Client: This site mixes greasy and aromatic side chains with charged ones, spread over helices, a strand and loops. How can a nanobody cover the oily parts without burying a charge that has no partner? The target is a DUF1488 domain-containing protein from Burkholderiaceae.

Target sequence: MQINFPKEVPEYSGRELTLAFPAMVDGERVECMITAEALEDHFGAASPRIEDMLGAFSTHRERIEAATRRLLSETGAQCVVLRSGYVRFYEANWRA

Starting nanobody: QVQLVESGGGLVQPGGSLRLSCAASGSISPFRVMGWYRQAPGKQRELVAHIFIRGGANYADSVKGRFTISRDNAKNTVYLQMNSLKPEDTAVYYCNEFDLASWNPDSPDYDGYQSWGQGTQVTVSS

Computed backbone of the complex, before any changes:
Amino acid sequence: MQINFPKEVPEYSGRELTLAFPAMVDGERVECMITAEALEDHFGAASPRIEDMLGAFSTHRERIEAATRRLLSETGAQCVVLRSGYVRFYEANWRA
Amino acid sequence: QVQLVESGGGLVQPGGSLRLSCAASGSISPFRVMGWYRQAPGKQRELVAHIFIRGGANYADSVKGRFTISRDNAKNTVYLQMNSLKPEDTAVYYCNEFDLASWNPDSPDYDGYQSWGQGTQVTVSS
């Protein structure tokens, strides 16, 4: 499974309180999302406001992408949402 | 609601082998993680192994090289092959499943995001 992350600006959703960003999995575009709660709990976002979410994402993009890569690799899912619980699991079990 | 049914426990001599099975009910999710925990008398329940939908596995250090977790997704069943068993492996073994995307053991709501089997006794004694 070959996974790459295009360096696009993530798309904010106020309704869902998420940032959406793309991954390419074996040449196919996959939608990935990270929740405001995950950004607040693990990546320093001060609030679920768009500027705080985007700032946290921009600052920690490599860490977010690494956690996303592992989730895609272990699940093979075509749409993933990084919630705070998963990020905690990743930090405890997979991040060296 | 996921129901888990364990089988394969029993009494075995040191150095022996056992194979545990856990059949799960309910729908299959790519985020479902299945695994085994164990609890010896007077001790806290501890992780033995996890297995993910695509076959990746994590093991506790105390069982690496001796135990192998595997799954059959067509049967929605997980197996634990336990080789080179030692007296310290004596415990009740519990099958567990949780959703990888919602894993949070420190949350008050965590019990609603996972399921446990009733347990199967493994006894390693000469």
């Amino acid at each position: 499974m070959q996974i790459n992350f295009p360096k696009e600006v993530p798309e904010y959703s106020g309704r869902e309180l998420t940032l959406a960003f793309p991954a390419m999995v074996d040449g196919e575009r996959v939608e990935c999302m990270i929740t405001a709660e995950a950004l607040e709990d693990h990546f320093g976002a001060a609030s679920p406001r768009i500027e705080d979410m985007l700032g946290a994402f921009s600052t920690h993009r490599e860490r977010i992408e690494a956690a996303t890569r592992r989730l895609l690799s272990e699940t093979g899912a075509q749409c993933v949402v990084l919630r705070s619980g998963y990020v905690r699991f990743y930090e405890a079990n997979w991040r060296a | 609601q996921v129901q888990l049914v364990e089988s394969g426990g029993g009494l075995v001599q040191p150095g022996g082998s056992l194979r545990l099975s856990c059949a799960a009910s309910g729908s299959i999710s790519p985020f479902r993680v299945m695994g085994w925990y164990r609890q010896a008398p007077g001790k806290q329940r501890e992780l033995v192994a996890h297995i993910f939908i695509r076959g990746g596995a994590n093991y506790a250090d105390s069982v690496k090289g001796r135990f192998t977790i595997s799954r059959d997704n067509a049967k929605n069943t997980v197996y634990l092959q336990m080789n080179s068993l030692k007296p310290e492996d004596t415990a009740v073994y519990y099958c567990n499943e949780f959703d990888l995307a919602s894993w949070n053991p420190d949350s008050p709501d965590y019990d609603g995001y996972q399921s446990w089997g009733q347990g199967t006794q493994v006894t390693v004694s000469s």

Consultant: We can examine that through mutations in the nanobody, comparing each design with the parent sequence, meaning the best so far. Every structure and every effect on binding here is a computed prediction, with nothing measured. Residues are numbered sequentially along each chain, without an antibody numbering scheme.

Client: What happens with F52M and S107D?

Consultant: The pair is computed to be unfavorable. In the parent, F52 in CDR2 lies against target E74, F89 and W94, while S107 in CDR3 has no regular partner. The mutant cannot be placed reliably, so lost aromatic contact is only a possible cause.

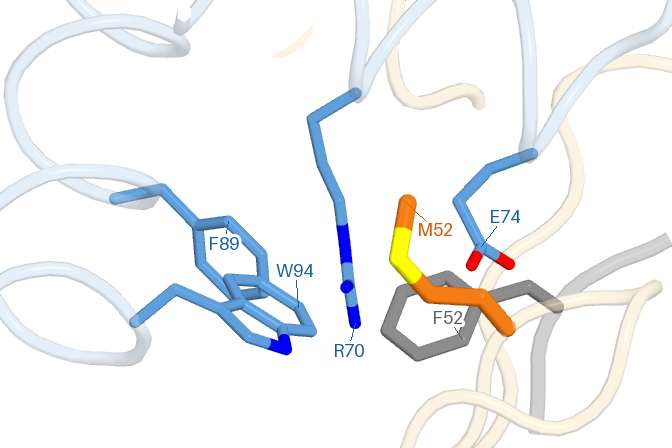
F52M near target E74, F89 and W94, with the old side chain gray, the new one orange and target residues blue. Only one of the repeated predictions is pictured each time, with dashes for its possible hydrogen bonds; some don't hold up in repeat predictions, and the text doesn't count them.

Client: How about P30G, F52I and R54S?

Consultant: These are also computed to be unfavorable. P30 in CDR1 rests on target T75, and R54 in CDR2 lies along target E74 and T75 while hydrogen bonding to the S73 backbone. The new binding position is uncertain, but smaller side chains plausibly leave this helix less well covered.

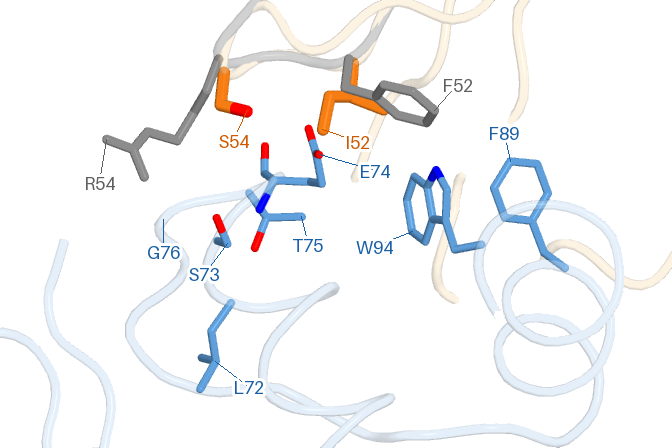
R54S and F52I, laid onto the parent's pose, near target S73, E74, T75 and F89.

Client: And F31K with A101D and Y113D?

Consultant: The computed effect is unfavorable, with no dependable pose. F31 in CDR1 covers target L71, T75, A77 and V80, a largely nonpolar patch that would offer lysine's charge little compensation. In CDR3, A101 only grazes the target and Y113 makes no lasting contact, though either aspartate could contribute.

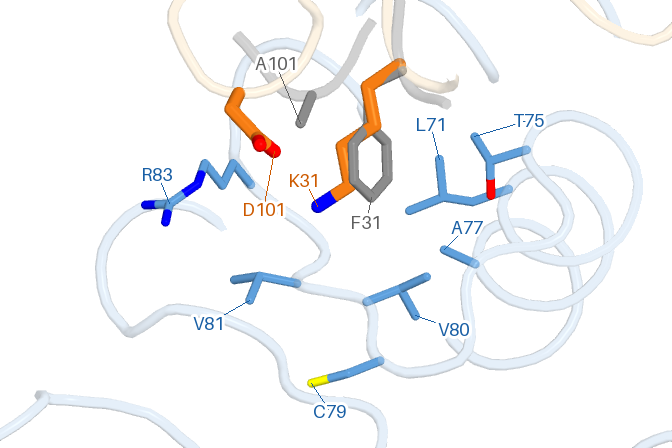
F31K and A101D near target L71, T75, V80 and R83.

Client: What of F31R, F98L and S102W?

Consultant: Together they are computed to be unfavorable, and the complex is again uncertain. Arginine brings charge to the same nonpolar patch, leucine replaces a CDR3 ring that touches target F89, and tryptophan adds bulk where S102 skims target G85. Their effects cannot be separated.

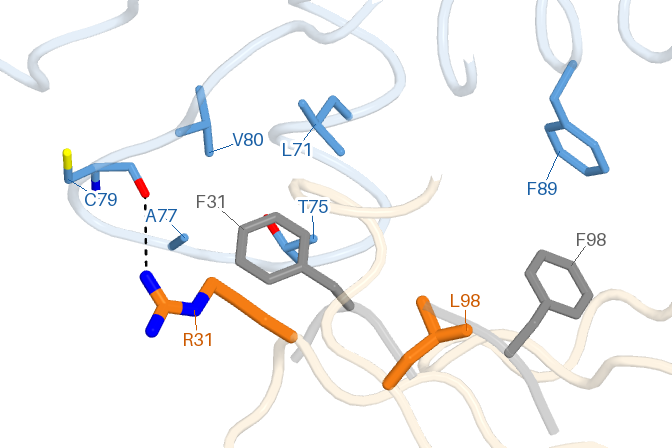
F31R and F98L near target L71, T75, V80 and F89.

Client: Suppose CDR3 takes A101V and W103V.

Consultant: That is computed to be unfavorable. W103 leans on target R88 and F89, and A101 sits at the edge of target R83, G85 and Y86. Valines branch close to the backbone and might alter the loop's shape, but there is no trustworthy pose to check.

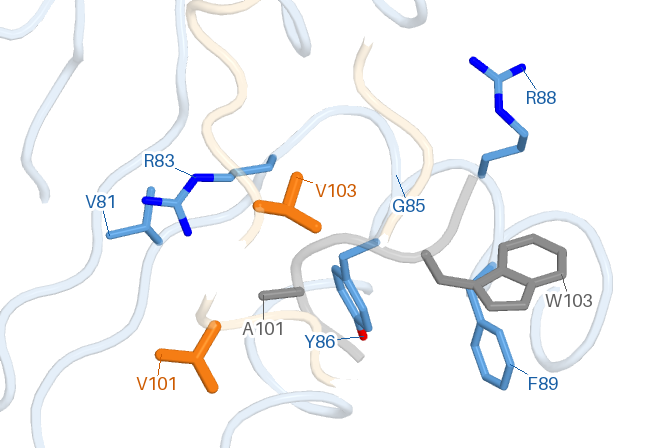
W103V and A101V, laid onto the parent's pose, near target R83, Y86, R88 and F89.

Client: What about R54H and N58E in CDR2?

Consultant: The design is computed to be unfavorable and has no settled position. Histidine may be too short to reach the target S73 backbone as arginine does. Glutamate also adds charge where N58 brushes target F89, N93 and W94.

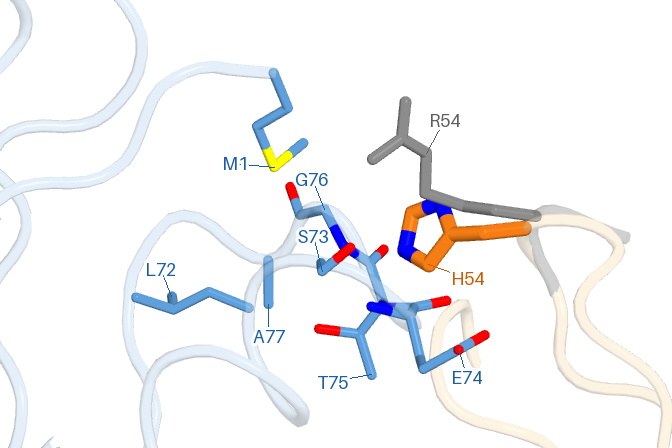
R54H, laid onto the parent's pose, near target S73, E74 and T75.

Client: How do P30A and S102Y fare?

Consultant: They are computed to be strongly favorable, and this becomes the parent sequence. Y102 lies against target R83, whereas serine only skimmed G85. A30 touches target T75 more lightly than proline, and F31 loses target V80. An aromatic ring suits arginine's flat, charged group, which may explain the gain, although removing proline could also relax CDR1.

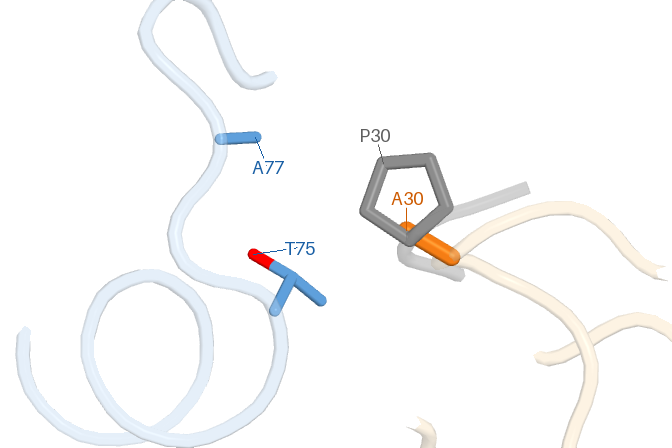
P30A beside target T75 and A77.

Client: From there, what do G56H, F98I and N104Q do?

Consultant: They are computed to be strongly unfavorable, leaving no credible pose. G56 in CDR2 sits just beside target E74, where a side chain may crowd the interface or strain the turn. The other mutations alter residues touching target F89 and R88, so the cause stays open.

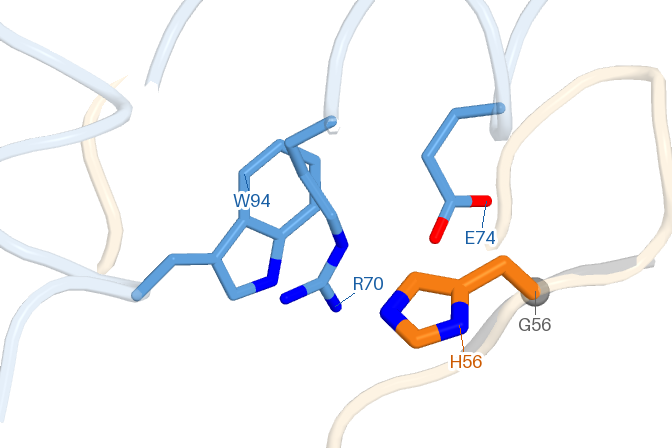
G56H, laid onto the parent's pose, near target R70, E74 and W94.

Client: And F52M with S107D on this parent?

Consultant: Here the pair is computed to be favorable, and both are kept. M52 holds target E74 and W94 but gives up F89, while D107 has no consistent partner. I53 loses target T75, but F31 regains V80 and the G56 backbone hydrogen bonds to E74. Flexible methionine may let the loops settle differently. The same mutations fare oppositely without A30 and Y102, so background matters.

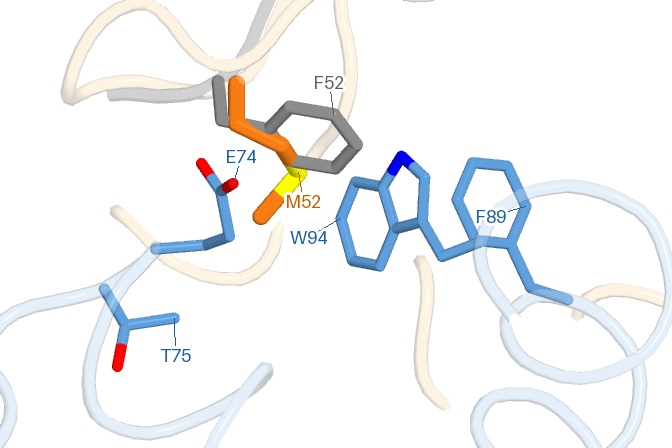
F52M near target E74, T75, F89 and W94.

Client: What if M52F comes with A101E?

Consultant: That combination is computed to be unfavorable. F52 recovers target F89, E101 forms a salt bridge with target R83, and Y102 hydrogen bonds to that arginine. However, the backbone bond from position 101 to target G85 disappears, along with the G56 bond to E74 and the F31 contact with V80. These losses may outweigh an attractive charge pair.

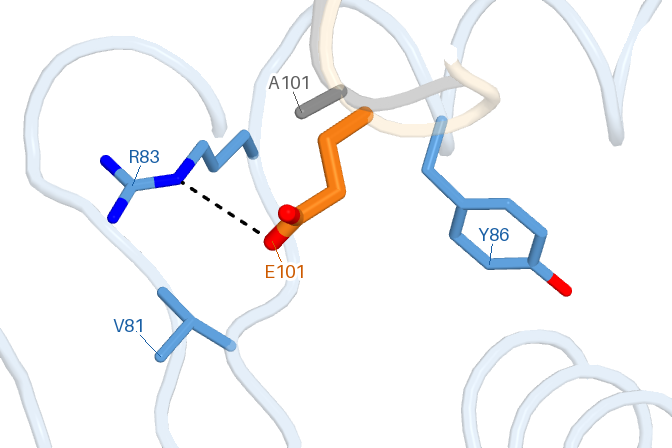
A101E near target V81, R83 and Y86.

Client: How about H50L and N104W?

Consultant: The computed result is strongly unfavorable. H50 in CDR2 meets target F89, and N104 meets target R88. Both polar residues become hydrophobic, and tryptophan needs much more room. With the binder's placement unresolved, neither can be singled out.

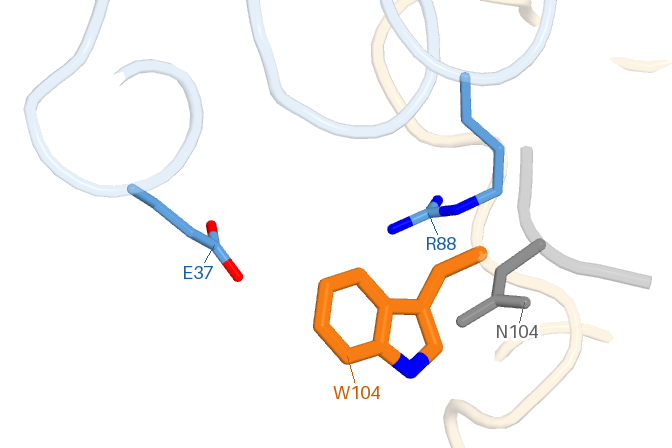
N104W, laid onto the parent's pose, near target E37 and R88.

Client: What do F31L and R54K do?

Consultant: They are computed to be unfavorable by a wide margin. L31 only grazes target L71 and T75, losing A77 and V80. K54 stays along target E74 and T75 but drops the S73 backbone bond. G56 also loses its bond to E74, and Y102 leaves R83. Preserving hydrophobicity and charge seems insufficient when shape and hydrogen bonding change.

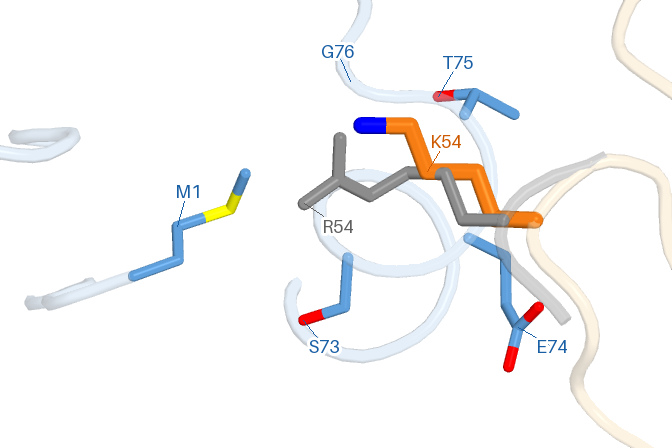
R54K near target S73, E74 and T75.

Client: And A101Q with N104I?

Consultant: This design is computed to be unfavorable. Q101 keeps the backbone bond to target G85 but no longer rests against R83, and I104 largely withdraws from target R88. Y102 gains a hydrogen bond to R83, while F31 loses A77. The looser fit may be the cost.

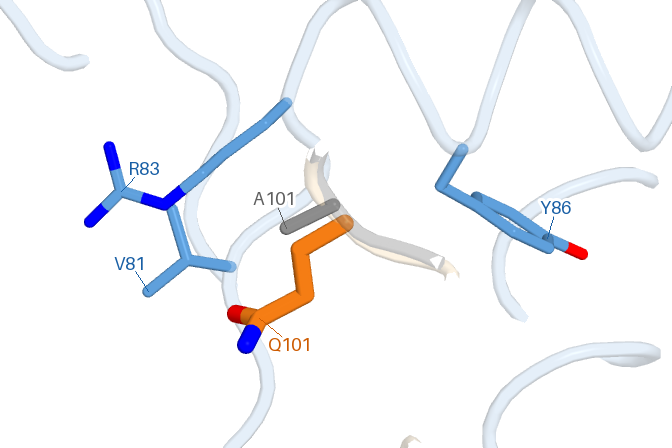
A101Q near target V81, R83 and Y86.

Client: What happens with M52Y and A101P?

Consultant: They are computed to be strongly unfavorable, with no reliable arrangement. Tyrosine puts a rigid, hydroxyl-bearing ring where methionine fits against target E74 and W94. Proline restricts the backbone and lacks an amide hydrogen, so it could disrupt the bond to target G85.

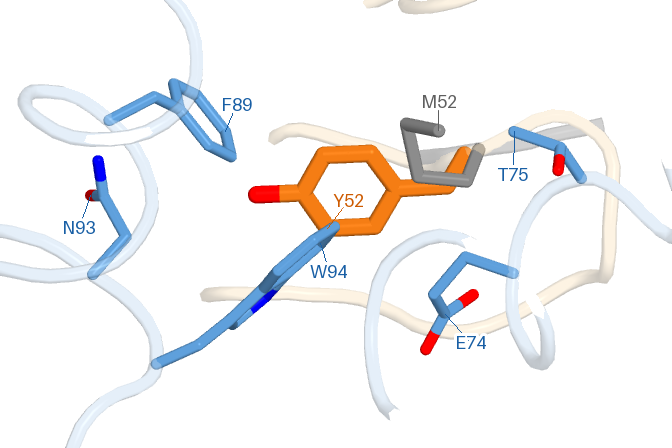
M52Y, laid onto the parent's pose, near target E74, F89 and W94.

Client: What about R32S, A101E and W103G?

Consultant: All three carry forward, because the design is computed to be favorable. E101 trades target R83 and G85 for V81, touching it and hydrogen bonding to its backbone. G103 gives up tryptophan's contacts with target R88, F89 and A92, and position 32 has no stable contact either way. L100 gains target L71 and W94, and I53 regains T75, though G56 and L100 lose backbone bonds and N104 leaves R88. Glycine may let CDR3 reseat with its leucine better buried, but no mutation is isolated.

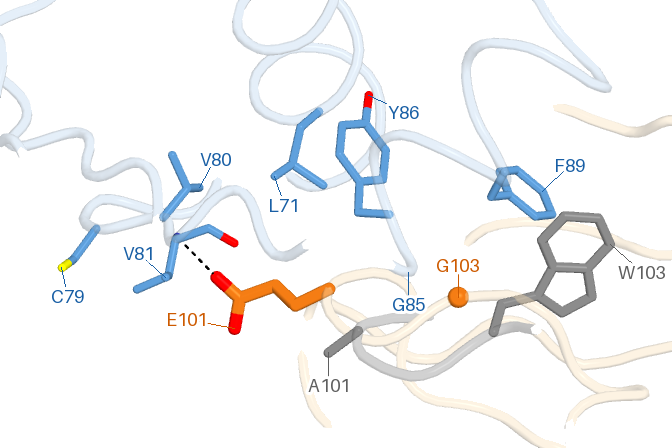
A101E and W103G near target V81, G85, Y86 and F89.

Client: How do A30V and F31L fare?

Consultant: The pair is computed to be strongly unfavorable, and its position is unclear. Valine adds branching beside target T75, while leucine replaces the ring spanning L71, T75, A77 and V80. Both designs containing F31L fare poorly, which casts suspicion on it without proving the case.

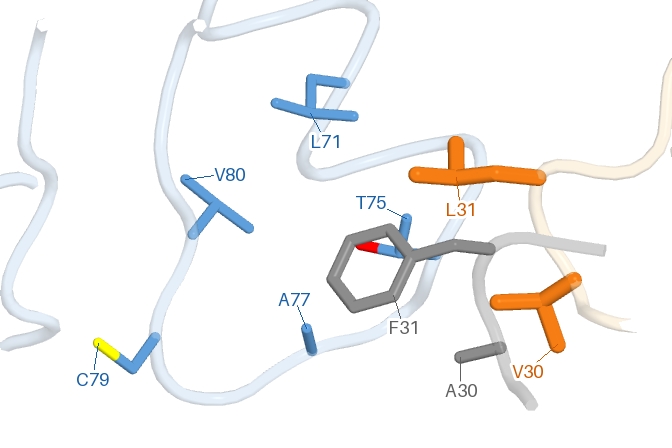
F31L and A30V near target L71, T75, A77 and V80.

Client: And F98H with D109L?

Consultant: These are computed to be favorable and join the parent sequence. L109 reaches target R88, where aspartate had no steady partner, perhaps using the nonpolar stretch of arginine's side chain. H98 lets go of target F89, F31 loses L71, and binder D111 comes near the like-charged target E37. Those apparent costs leave the gain only partly explained.

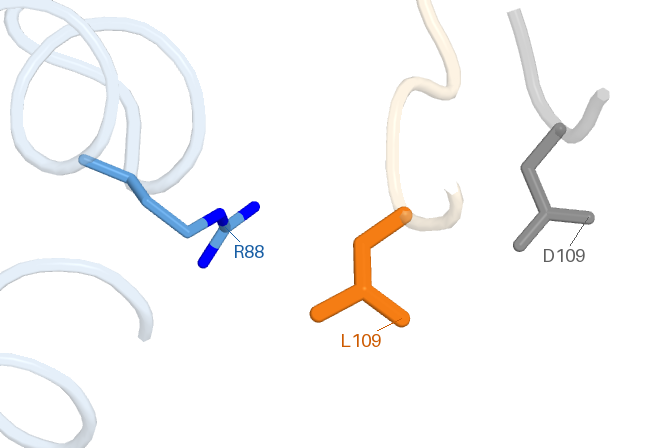
D109L beside target R88, with the old binder laid onto the new pose.

Client: What do F31Y and G56M do?

Consultant: Their computed effect is strongly unfavorable, with no convincing pose. Tyrosine adds a hydroxyl where F31 meets target T75, A77 and V80, and methionine replaces the glycine beside target E74. Either might overfill a close fit.

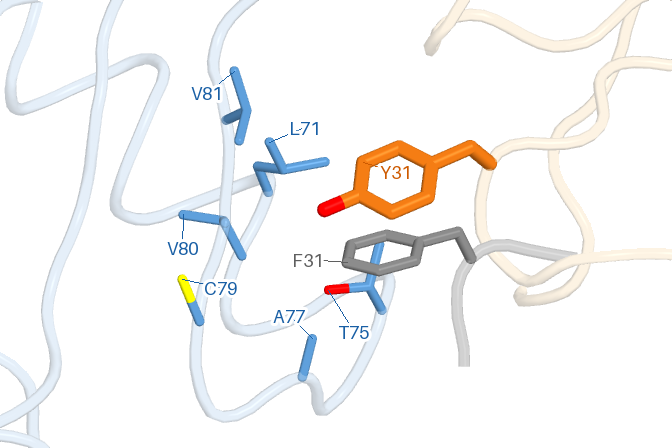
F31Y near target T75, A77 and V80.

Client: How about A30Y and N104S?

Consultant: They are computed to be about neutral, so the parent stays. Y30 contacts target A77 in place of T75, while S104 keeps only a trace of asparagine's contact with target F89. Both positions may be tolerant, or the effects may cancel.

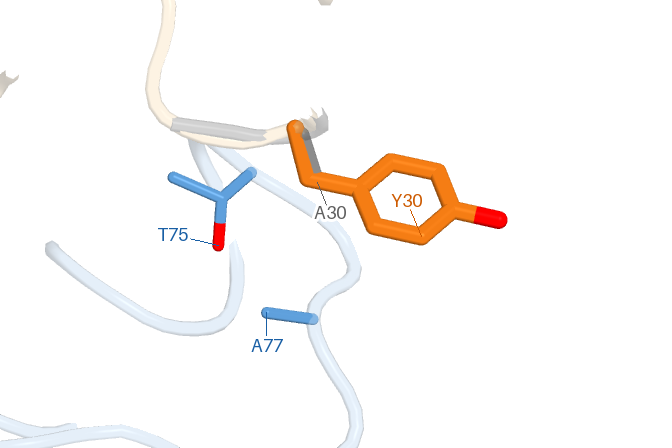
A30Y beside target T75 and A77.

Client: Which design is best overall?

Consultant: The one carrying P30A, R32S, F52M, F98H, A101E, S102Y, W103G, S107D and D109L. It is computed to be far more favorable than the start, with a confidently predicted interface.

Final nanobody: QVQLVESGGGLVQPGGSLRLSCAASGSISAFSVMGWYRQAPGKQRELVAHIMIRGGANYADSVKGRFTISRDNAKNTVYLQMNSLKPEDTAVYYCNEHDLEYGNPDDPLYDGYQSWGQGTQVTVSS

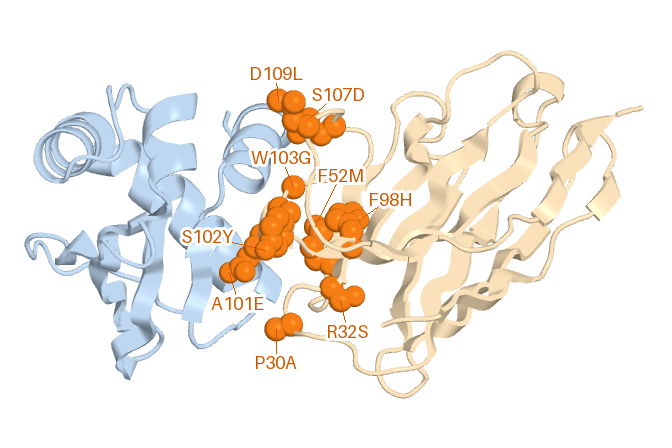
The final complex, with the target pale blue, the binder pale orange and side chains that differ from the start as orange spheres.

Client: So what does this target want from a binder?

Consultant: The predictions favor phenylalanine at binder position 31 over target T75, A77 and V80, and arginine at 54 to reach the S73 backbone. They favor hydrophobic cover from M52 on target E74 and W94, I53 on T75, and L100 across L71, Y86, F89 and W94. Around these, binder H50 and N104 meet F89, and N58 hydrogen bonds to W94.

In CDR3, they favor glutamate at 101 for the target V81 backbone, alongside glycine at 103, and tyrosine at 102 against R83. Target R88 takes both a salt bridge from D107 and nonpolar contact from L109.

The predictions argue against charged, smaller or hydroxyl-bearing replacements for F31, shorter residues or lysine at 54, and bulk at 56. Binder D111 near target E37 remains a possible repulsion. Because every design combines mutations, these preferences are inferences, and those at 52 and 101 appear to depend on the surrounding sequence.